Editing a nanobody against a Meloidogyne incognita protein

The target is a carbohydrate kinase PfkB domain-containing protein from Meloidogyne incognita.

Target sequence: MNFEQHMYGRPKVVCIGSAIVDIEVLSTEETKESKKGEISYFPAEIKQRAGGVARNHAEALARLGIDVDLISAFGIDLNGDPDIGATFLFKKWEGLENLDFSHSLFTKECSTATSVSIESKKGLQQGFINVEVLLNKIDY

Starting nanobody, numbered sequentially along the chain: QVQLVESGGGLVQPGRSLRLSCAASGYIINVFRTAWYRQAPGKQRELVASINILGETNYADSVKGRFTISRDNGKNTVYLQMNSLKPEDTAVYYCNVKEGNYWGQGTQVTVSS

Co-folded model of the target and the binder:
């Protein structure tokens, strides 16, 4: 039996939810509170990773050859271009034709979702997260 | 591989219209700033029109009111509708995507009696 891709269409998966820039700070020393009016600097590895449950699933499926729509939310700068967080995430998908994120929300009102985790040799100390773009902007 | 392919150029008489298309593969261009440039013989390449992700457009003064940039989000394609064509519009028209600085090979537009 002959299969013609255009005659039958390919299955399409829709992933709805989070796309986040994860910033990991791994300090090689224990941090201390600074004196009032002073900044203390500690050596650390600082890594930026693409994250978010929906984004992770969408990318994984797309790299397996499945046609995927990602419906998430991304920040836009004042010029109408993707913000720095969105630019970082989109760069990961360069050349990935079967991942379509163009139906996501693009907004100047909030920045692309970002998390910051701070860890020392004793383990995770603190996490900071801004997901405003996801909570108030995606219409399910 | 990101590729941009322009089409729709040709020879037309003054006052007529043409519609250029820029079809992309390997990249979703409708989420990035996309532009049409043109280059006439012996001149520098110049911006004609651009459109950003929000659909906001900009035009060169020489084409304002005559040319319209648009896109079809479902076809990964950007268009340039060129109305009221003049001999000075004669040029090779190029499609550009700002992110990654990708260019097509161009399509010739010739406006002549």
């Amino acid at each position: 039996m002959n299969f013609e891709q255009h005659m039958y269409g390919r299955p399409k998966v829709v992933c709805i939810g989070s796309a986040i820039v994860d910033i990991e700070v791994l300090s090689t020393e224990e941090t201390k509170e600074s004196k009032k009016g002073e900044i203390s600097y500690f050596p650390a590895e600082i890594k930026q990773r693409a994250g978010g449950v929906a984004r992770n699933h969408a990318e994984a499926l797309a790299r397996l050859g499945i046609d995927v729509d990602l419906i998430s939310a991304f920040g836009i700068d004042l010029n109408g271009d993707p913000d720095i967080g969105a630019t970082f995430l989109f760069k990961k998908w360069e050349g990935l034709e079967n991942l379509d994120f163009s139906h996501s929300l693009f907004t100047k009102e909030c920045s692309t979702a970002t998390s910051v985790s701070i860890e020392s040799k004793k383990g995770l100390q603190q996490g900071f997260i801004n997901v405003e773009v996801l909570l108030n902007k995606i219409d399910y | 591989q990101v590729q941009l392919v322009e089409s729709g150029g040709g020879l037309v008489q003054p006052g007529r219209s043409l519609r250029l298309s820029c079809a992309a593969s390997g990249y979703i261009i409708n989420v990035f700033r996309t532009a049409w440039y043109r280059q006439a013989p012996g001149k520098q390449r110049e911006l004609v029109a651009s459109i950003n992700i929000l659909g906001e457009t900009n035009y060169a003064d020489s084409v304002k009111g005559r040319f319209t940039i648009s896109r079809d989000n479902g076809k990964n394609t950007v268009y340039l509708q060129m109305n009221s064509l003049k001999p000075e519009d004669t040029a090779v028209y190029y499609c550009n995507v700002k992110e990654g600085n990708y260019w097509g090979q161009g399509t010739q537009v010739t406006v002549s009696s």

All structures and binding effects described here are computed predictions, and none comes from a laboratory measurement.

Q: The first trial changes the binder's glycine 26 and tyrosine 102 to leucine. The Gly26 backbone hydrogen-bonds to target Gly95 and Glu97, and Tyr102 to target Glu94. What happens?

A: Computed binding goes down, so the starting design stays. The variant cannot be placed reliably, which leaves the cause open.

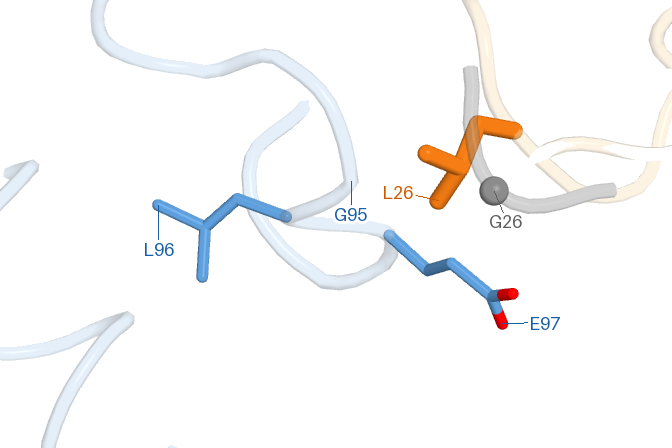
Glycine 26 to leucine, overlaid on the earlier pose, with the old residue gray, the new orange, and target Gly95, Leu96 and Glu97 blue. Only one of the repeated predictions is pictured each time, with dashes for its possible hydrogen bonds; the text follows the consensus of the predictions, so the two can differ.

Q: Binder Ile28 rests on target Asp100, and binder Lys98 forms a salt bridge with target Asp81. What about isoleucine 28 to serine with lysine 98 to isoleucine?

A: The variant ranks far lower, and no trustworthy pose emerges. Losing nonpolar bulk, the charge pair or both may be responsible.

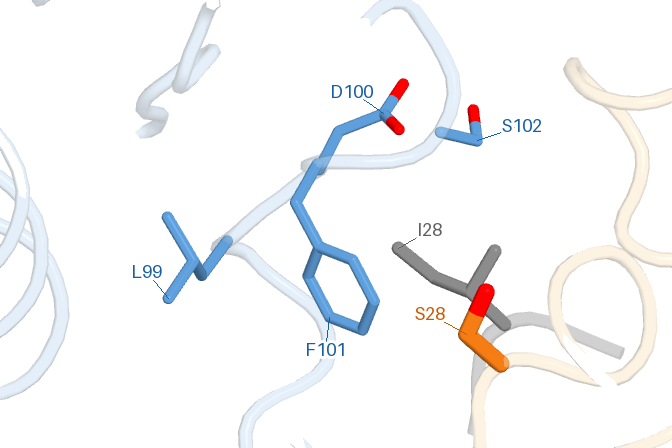
Isoleucine 28 to serine, beside target Leu99 through Ser102.

Q: Binder Ile53 touches target Ile76 and Phe106 and shares a backbone hydrogen bond with target Gly80, while binder Glu99 grazes target Thr87. How do isoleucine 53 to valine and glutamate 99 to asparagine fare?

A: Predicted binding is stronger, making this the best design so far. Val53 keeps the same contacts, Asn99 remains peripheral, and binder Tyr27 changes partners. Removing a negative charge near an acidic surface may help, but neither edit is tested alone.

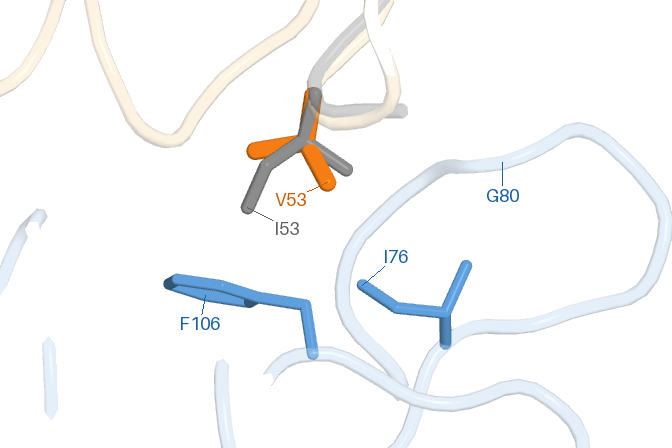
Isoleucine 53 to valine, with target Ile76, Gly80 and Phe106.

Q: Binder Tyr27 now lies against target Glu97, Leu99 and Asp100, and binder Asn99 brushes target Thr87 and Lys91. What follows from tyrosine 27 to alanine and asparagine 99 to arginine?

A: Computed binding goes down sharply, and the pose is uncertain. Alanine removes a broad packing surface, though the long arginine could also interfere.

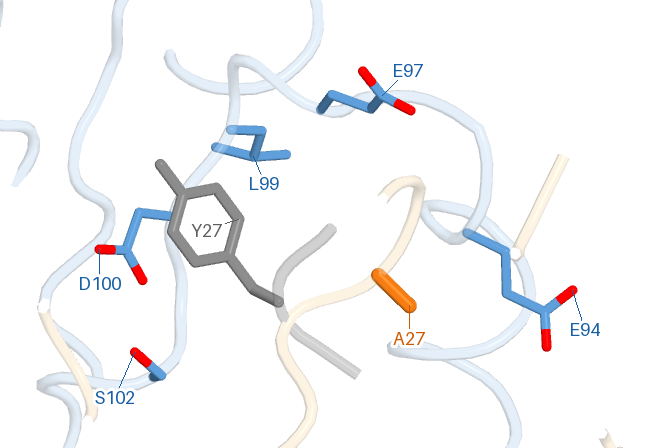
Tyrosine 27 to alanine, overlaid near target Glu97, Leu99 and Asp100.

Q: What if the edits are tyrosine 27 to tryptophan, at that same patch, and asparagine 52 to tyrosine? Binder Asn52 touches target Gly80 and hydrogen-bonds to the backbone of target Asn79.

A: This ranks lower. Trp27 reaches target Trp93, Asp100 and Phe101, but Tyr52 lacks the hydrogen bond, and binder Lys98 loses its salt bridge. Those polar losses may outweigh the new packing.

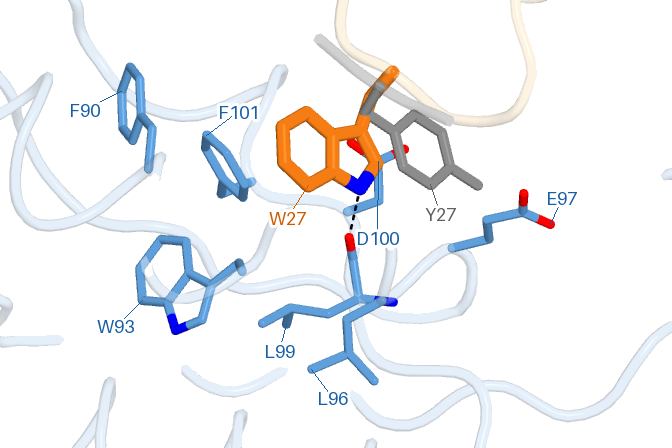
Tyrosine 27 to tryptophan, with target Trp93, Leu99, Asp100 and Phe101.

Q: Binder Asn30 rests on target Ser102, while binder Tyr102 leans on and hydrogen-bonds to target Glu94. What do asparagine 30 to serine and tyrosine 102 to phenylalanine do?

A: Predicted binding is about the same, and the edits are not kept. Ser30 only grazes its partner. Phe102 still packs without the hydrogen bond, suggesting that the hydroxyl is dispensable.

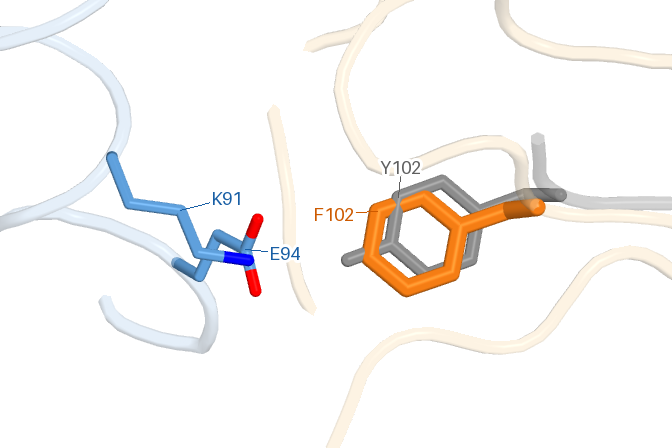
Tyrosine 102 to phenylalanine, beside target Lys91 and Glu94.

Q: Suppose asparagine 30 to serine, again beside target Ser102, comes with phenylalanine 32 to tyrosine. Binder Phe32 contacts target Pro82 and Phe90. What is the result?

A: Computed binding goes up, and both edits carry forward. Tyr32 retains target Phe90, and Ser30 makes little contact. The pose shifts, bringing binder Ile28 onto target Asp100 and Phe101 and restoring a backbone bond from binder Gly26 to target Gly95. This reseating may explain the gain.

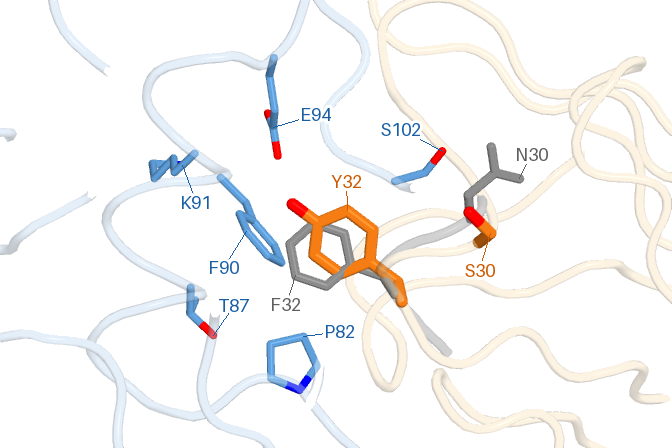
Phenylalanine 32 to tyrosine and asparagine 30 to serine, with target Pro82, Phe90 and Ser102.

Q: Binder Arg33 forms a salt bridge with target Asp81 and bonds to the backbone of target Asn79. Binder Asn99 skims the same aspartate. How about arginine 33 to tryptophan and asparagine 99 to lysine?

A: The predicted effect is strongly negative, with no dependable pose. Tryptophan cannot supply arginine's charge, and the added lysine apparently does not compensate.

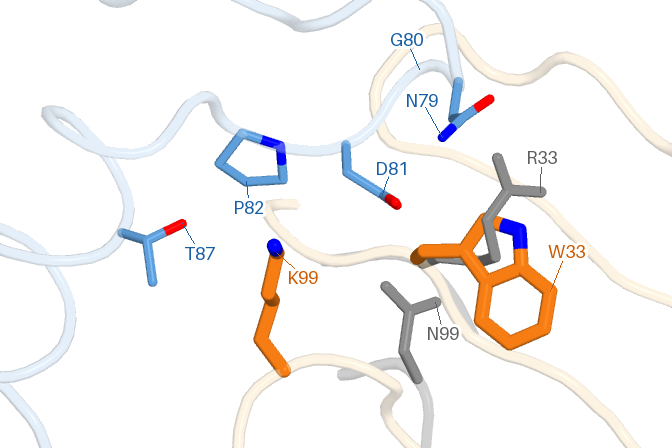
Arginine 33 to tryptophan and asparagine 99 to lysine, near target Asn79, Asp81 and Thr87.

Q: Binder Ile28 covers target Asp100 through Ser102, and binder Val53 nestles among target Ile76, Pro82 and Phe106. What comes of isoleucine 28 to serine with valine 53 to tryptophan?

A: Predicted binding is far weaker, and the binder's placement is unresolved. Tryptophan may overfill this nonpolar site, although Ser28 also features in an earlier large drop.

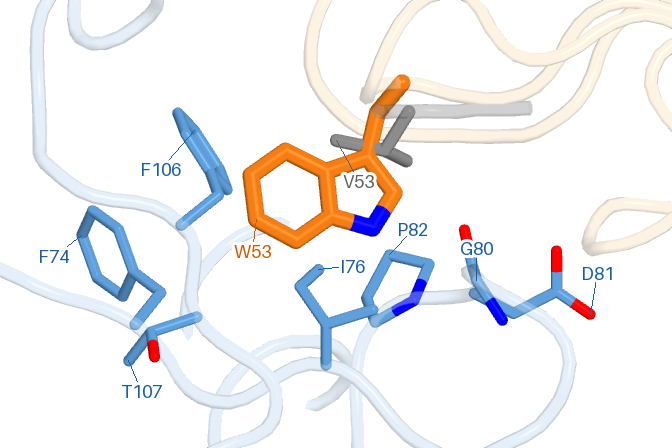
Valine 53 to tryptophan, overlaid among target Ile76, Pro82 and Phe106.

Q: With binder Ile28 on that same stretch and the binder's Gly26 backbone bonded to target Gly95, how do glycine 26 to tyrosine and isoleucine 28 to phenylalanine compare?

A: The pair ranks lower. Tyr26 keeps the bond and adds contact with target Glu97, while Phe28 meets target Leu99, Asp100 and Ser102. Binder Lys98 switches its salt bridge from target Glu94 to Asp81. These contacts do not explain the decline.

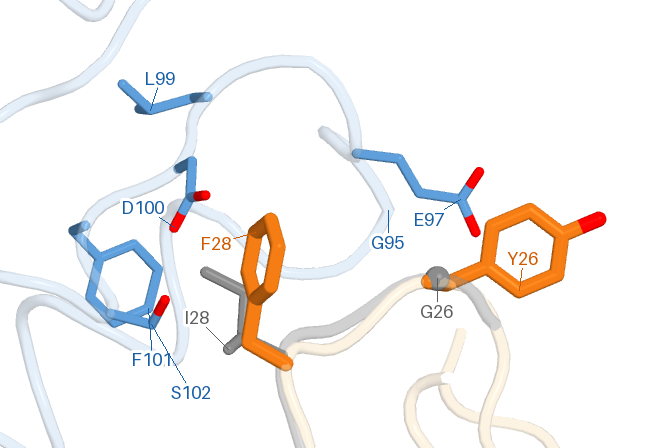
Isoleucine 28 to phenylalanine and glycine 26 to tyrosine, with target Gly95, Glu97, Leu99 and Asp100.

Q: Binder Ser30 hardly reaches target Ser102, whereas binder Val31 sits among target Phe90, Phe101, Ser102 and Phe106. What happens with serine 30 to leucine and valine 31 to leucine?

A: Computed binding drops steeply, leaving no reliable pose. Valine may already fill the space between the aromatic rings, though Leu30 could share the blame.

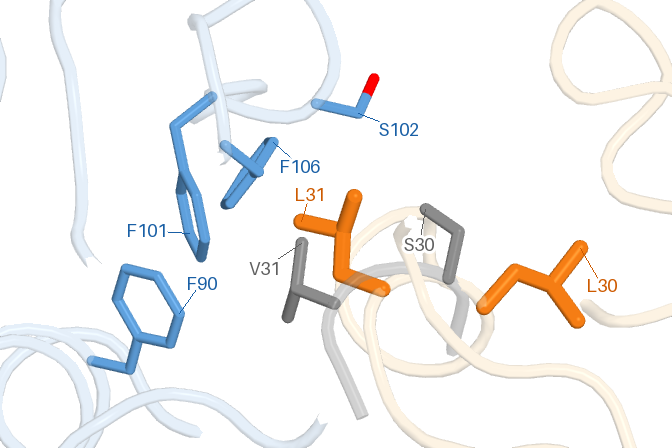
Valine 31 and serine 30 to leucine, with target Phe90, Phe101, Ser102 and Phe106.

Q: Binder Tyr32 touches target Phe90, and binder Tyr102 still engages target Glu94. What about tyrosine 32 to phenylalanine and tyrosine 102 to leucine?

A: The predicted effect is negative. Phe32 keeps its partner, but Leu102 makes no lasting contact. A ring at 102 may matter, as may the hydroxyl at 32.

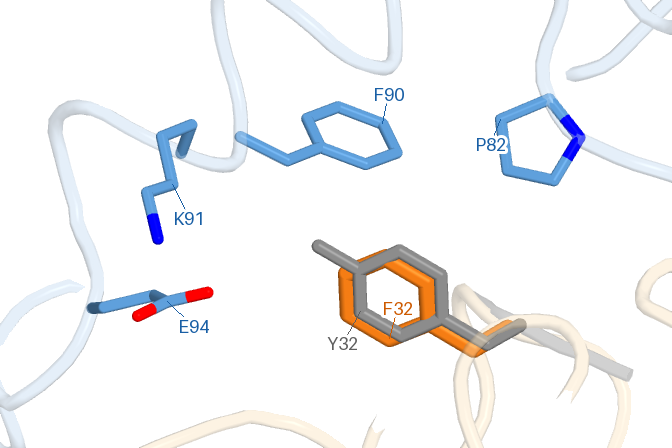
Tyrosine 32 to phenylalanine, near target Pro82 and Phe90.

Q: Binder Gly26 bonds to target Gly95, and binder Val53 contacts target Ile76, Pro82 and Phe106. Where do glycine 26 to arginine and valine 53 to isoleucine lead?

A: Predicted binding is weaker. Ile53 keeps valine's contacts, but Arg26 bonds to the backbone of target Glu97 instead. The pose shifts and binder Ile28 and Val31 lose some packing, a plausible cause.

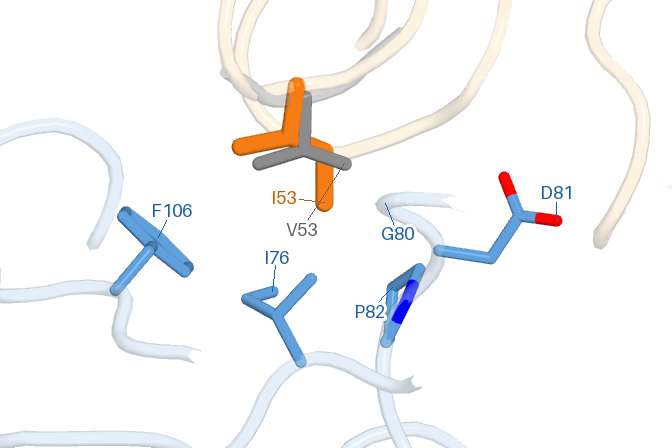
Valine 53 to isoleucine, beside target Ile76, Pro82 and Phe106.

Q: Binder Gly26 and Asn52 bond to the target backbone at Gly95 and Asn79, respectively. What do glycine 26 to tyrosine and asparagine 52 to histidine bring?

A: The design ranks far lower. Tyr26 still bonds to target Gly95, but His52 loses its hydrogen bond, and binder Ile28 leaves target Asp100 and Phe101. As with Tyr52, a ring seems unable to reproduce asparagine's bonding geometry.

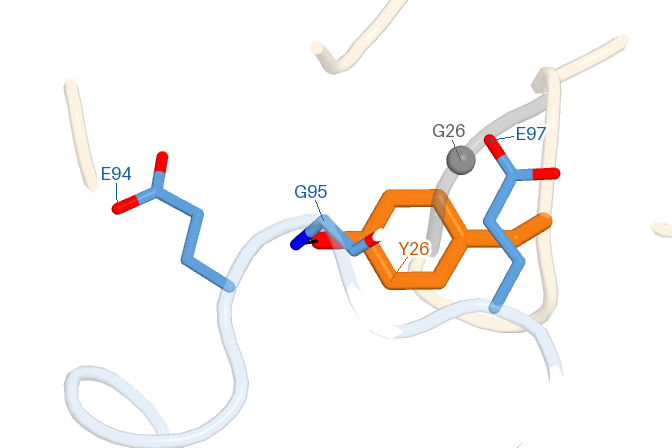
Glycine 26 to tyrosine, with the old binder overlaid on the new pose near target Glu94, Gly95 and Glu97.

Q: Binder Ile28 spans target Asp100 through Ser102, and binder Leu54 touches target Ile76, Phe106 and Lys108. How do isoleucine 28 to phenylalanine and leucine 54 to proline fare?

A: Computed binding goes up, and both edits are kept. Phe28 lies on target Leu99, Asp100 and Ser102, Pro54 meets target Ile76 and Gly80, and binder Tyr32 gains target Pro82. Proline may steady its loop. Phe28 makes the same contacts in the lower-ranking pair with Tyr26, so its companion edit appears to matter.

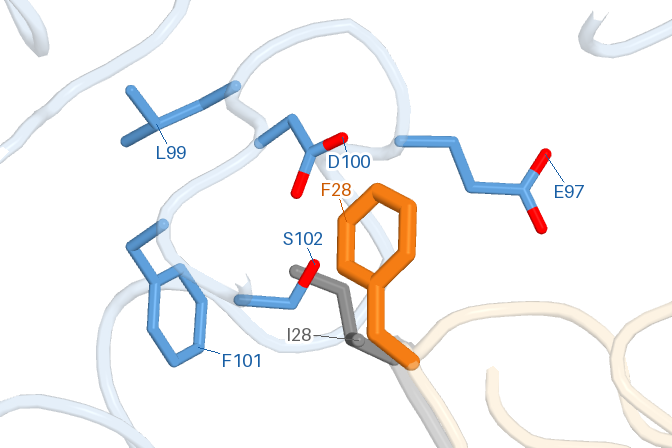
Isoleucine 28 to phenylalanine, with target Leu99, Asp100 and Ser102.

Q: Binder Tyr32 now rests on target Pro82 and Phe90, and binder Asn52 still bonds to target Asn79. What follows from tyrosine 32 to arginine and asparagine 52 to glutamate?

A: Predicted binding is much weaker, with no credible pose. Arginine would put a charge against nonpolar rings, and glutamate's side chain cannot donate a hydrogen bond, so either could be costly.

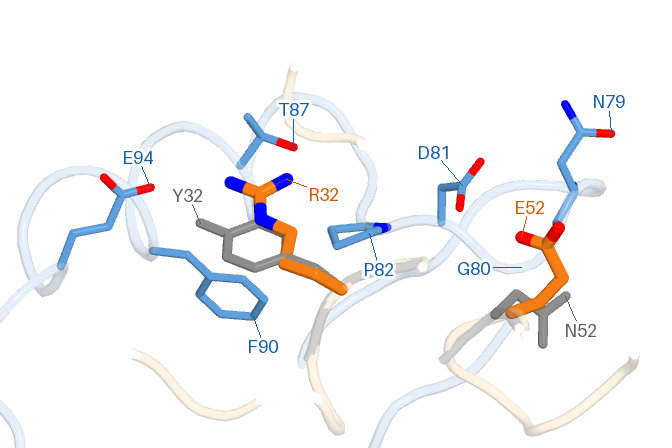
Tyrosine 32 to arginine and asparagine 52 to glutamate, overlaid near target Asn79, Pro82 and Phe90.

The best design overall carries Phe28, Ser30, Tyr32, Val53, Pro54 and Asn99. It ranks far higher than the start, and its interface is predicted with confidence.

Final sequence: QVQLVESGGGLVQPGRSLRLSCAASGYFISVYRTAWYRQAPGKQRELVASINVPGETNYADSVKGRFTISRDNGKNTVYLQMNSLKPEDTAVYYCNVKNGNYWGQGTQVTVSS

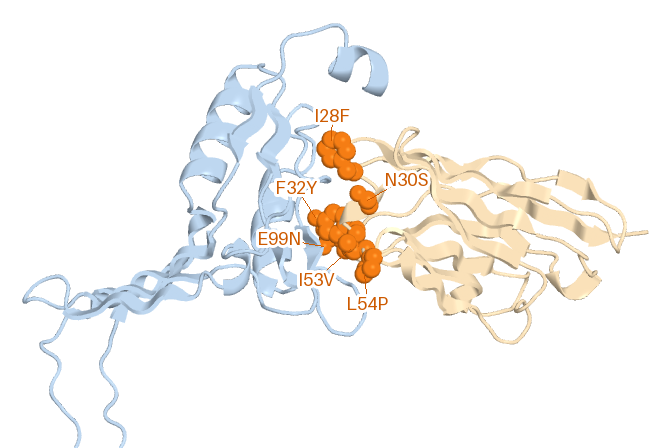
The final complex, with the target pale blue, the binder pale orange and the changed side chains as orange spheres.

The predictions favor a binder that combines nonpolar packing with a few well-placed polar bonds. In its first binding loop, that means a large hydrophobic residue at 28, a compact valine at 31 among the target's phenylalanines, and an aromatic ring at 32 against target Pro82 and Phe90. In the second loop, Val53 and Pro54 suit the surface around target Ile76.

The favored polar contacts join the binder's Gly26 backbone to target Gly95 and Glu97, binder Arg33 to target Asp81 and Asn79, and binder Asn52 to target Asn79. An aromatic residue at binder position 102 covers target Glu94. Binder Glu56 pairs with target Lys108, though no trial tests it.

The predictions argue against replacing binder Gly26, Arg33 or Asn52, shrinking 27 or 28, enlarging 31 or 53, charging 32, or putting leucine at 102. Because the edits all come in pairs, each of these preferences remains an inference.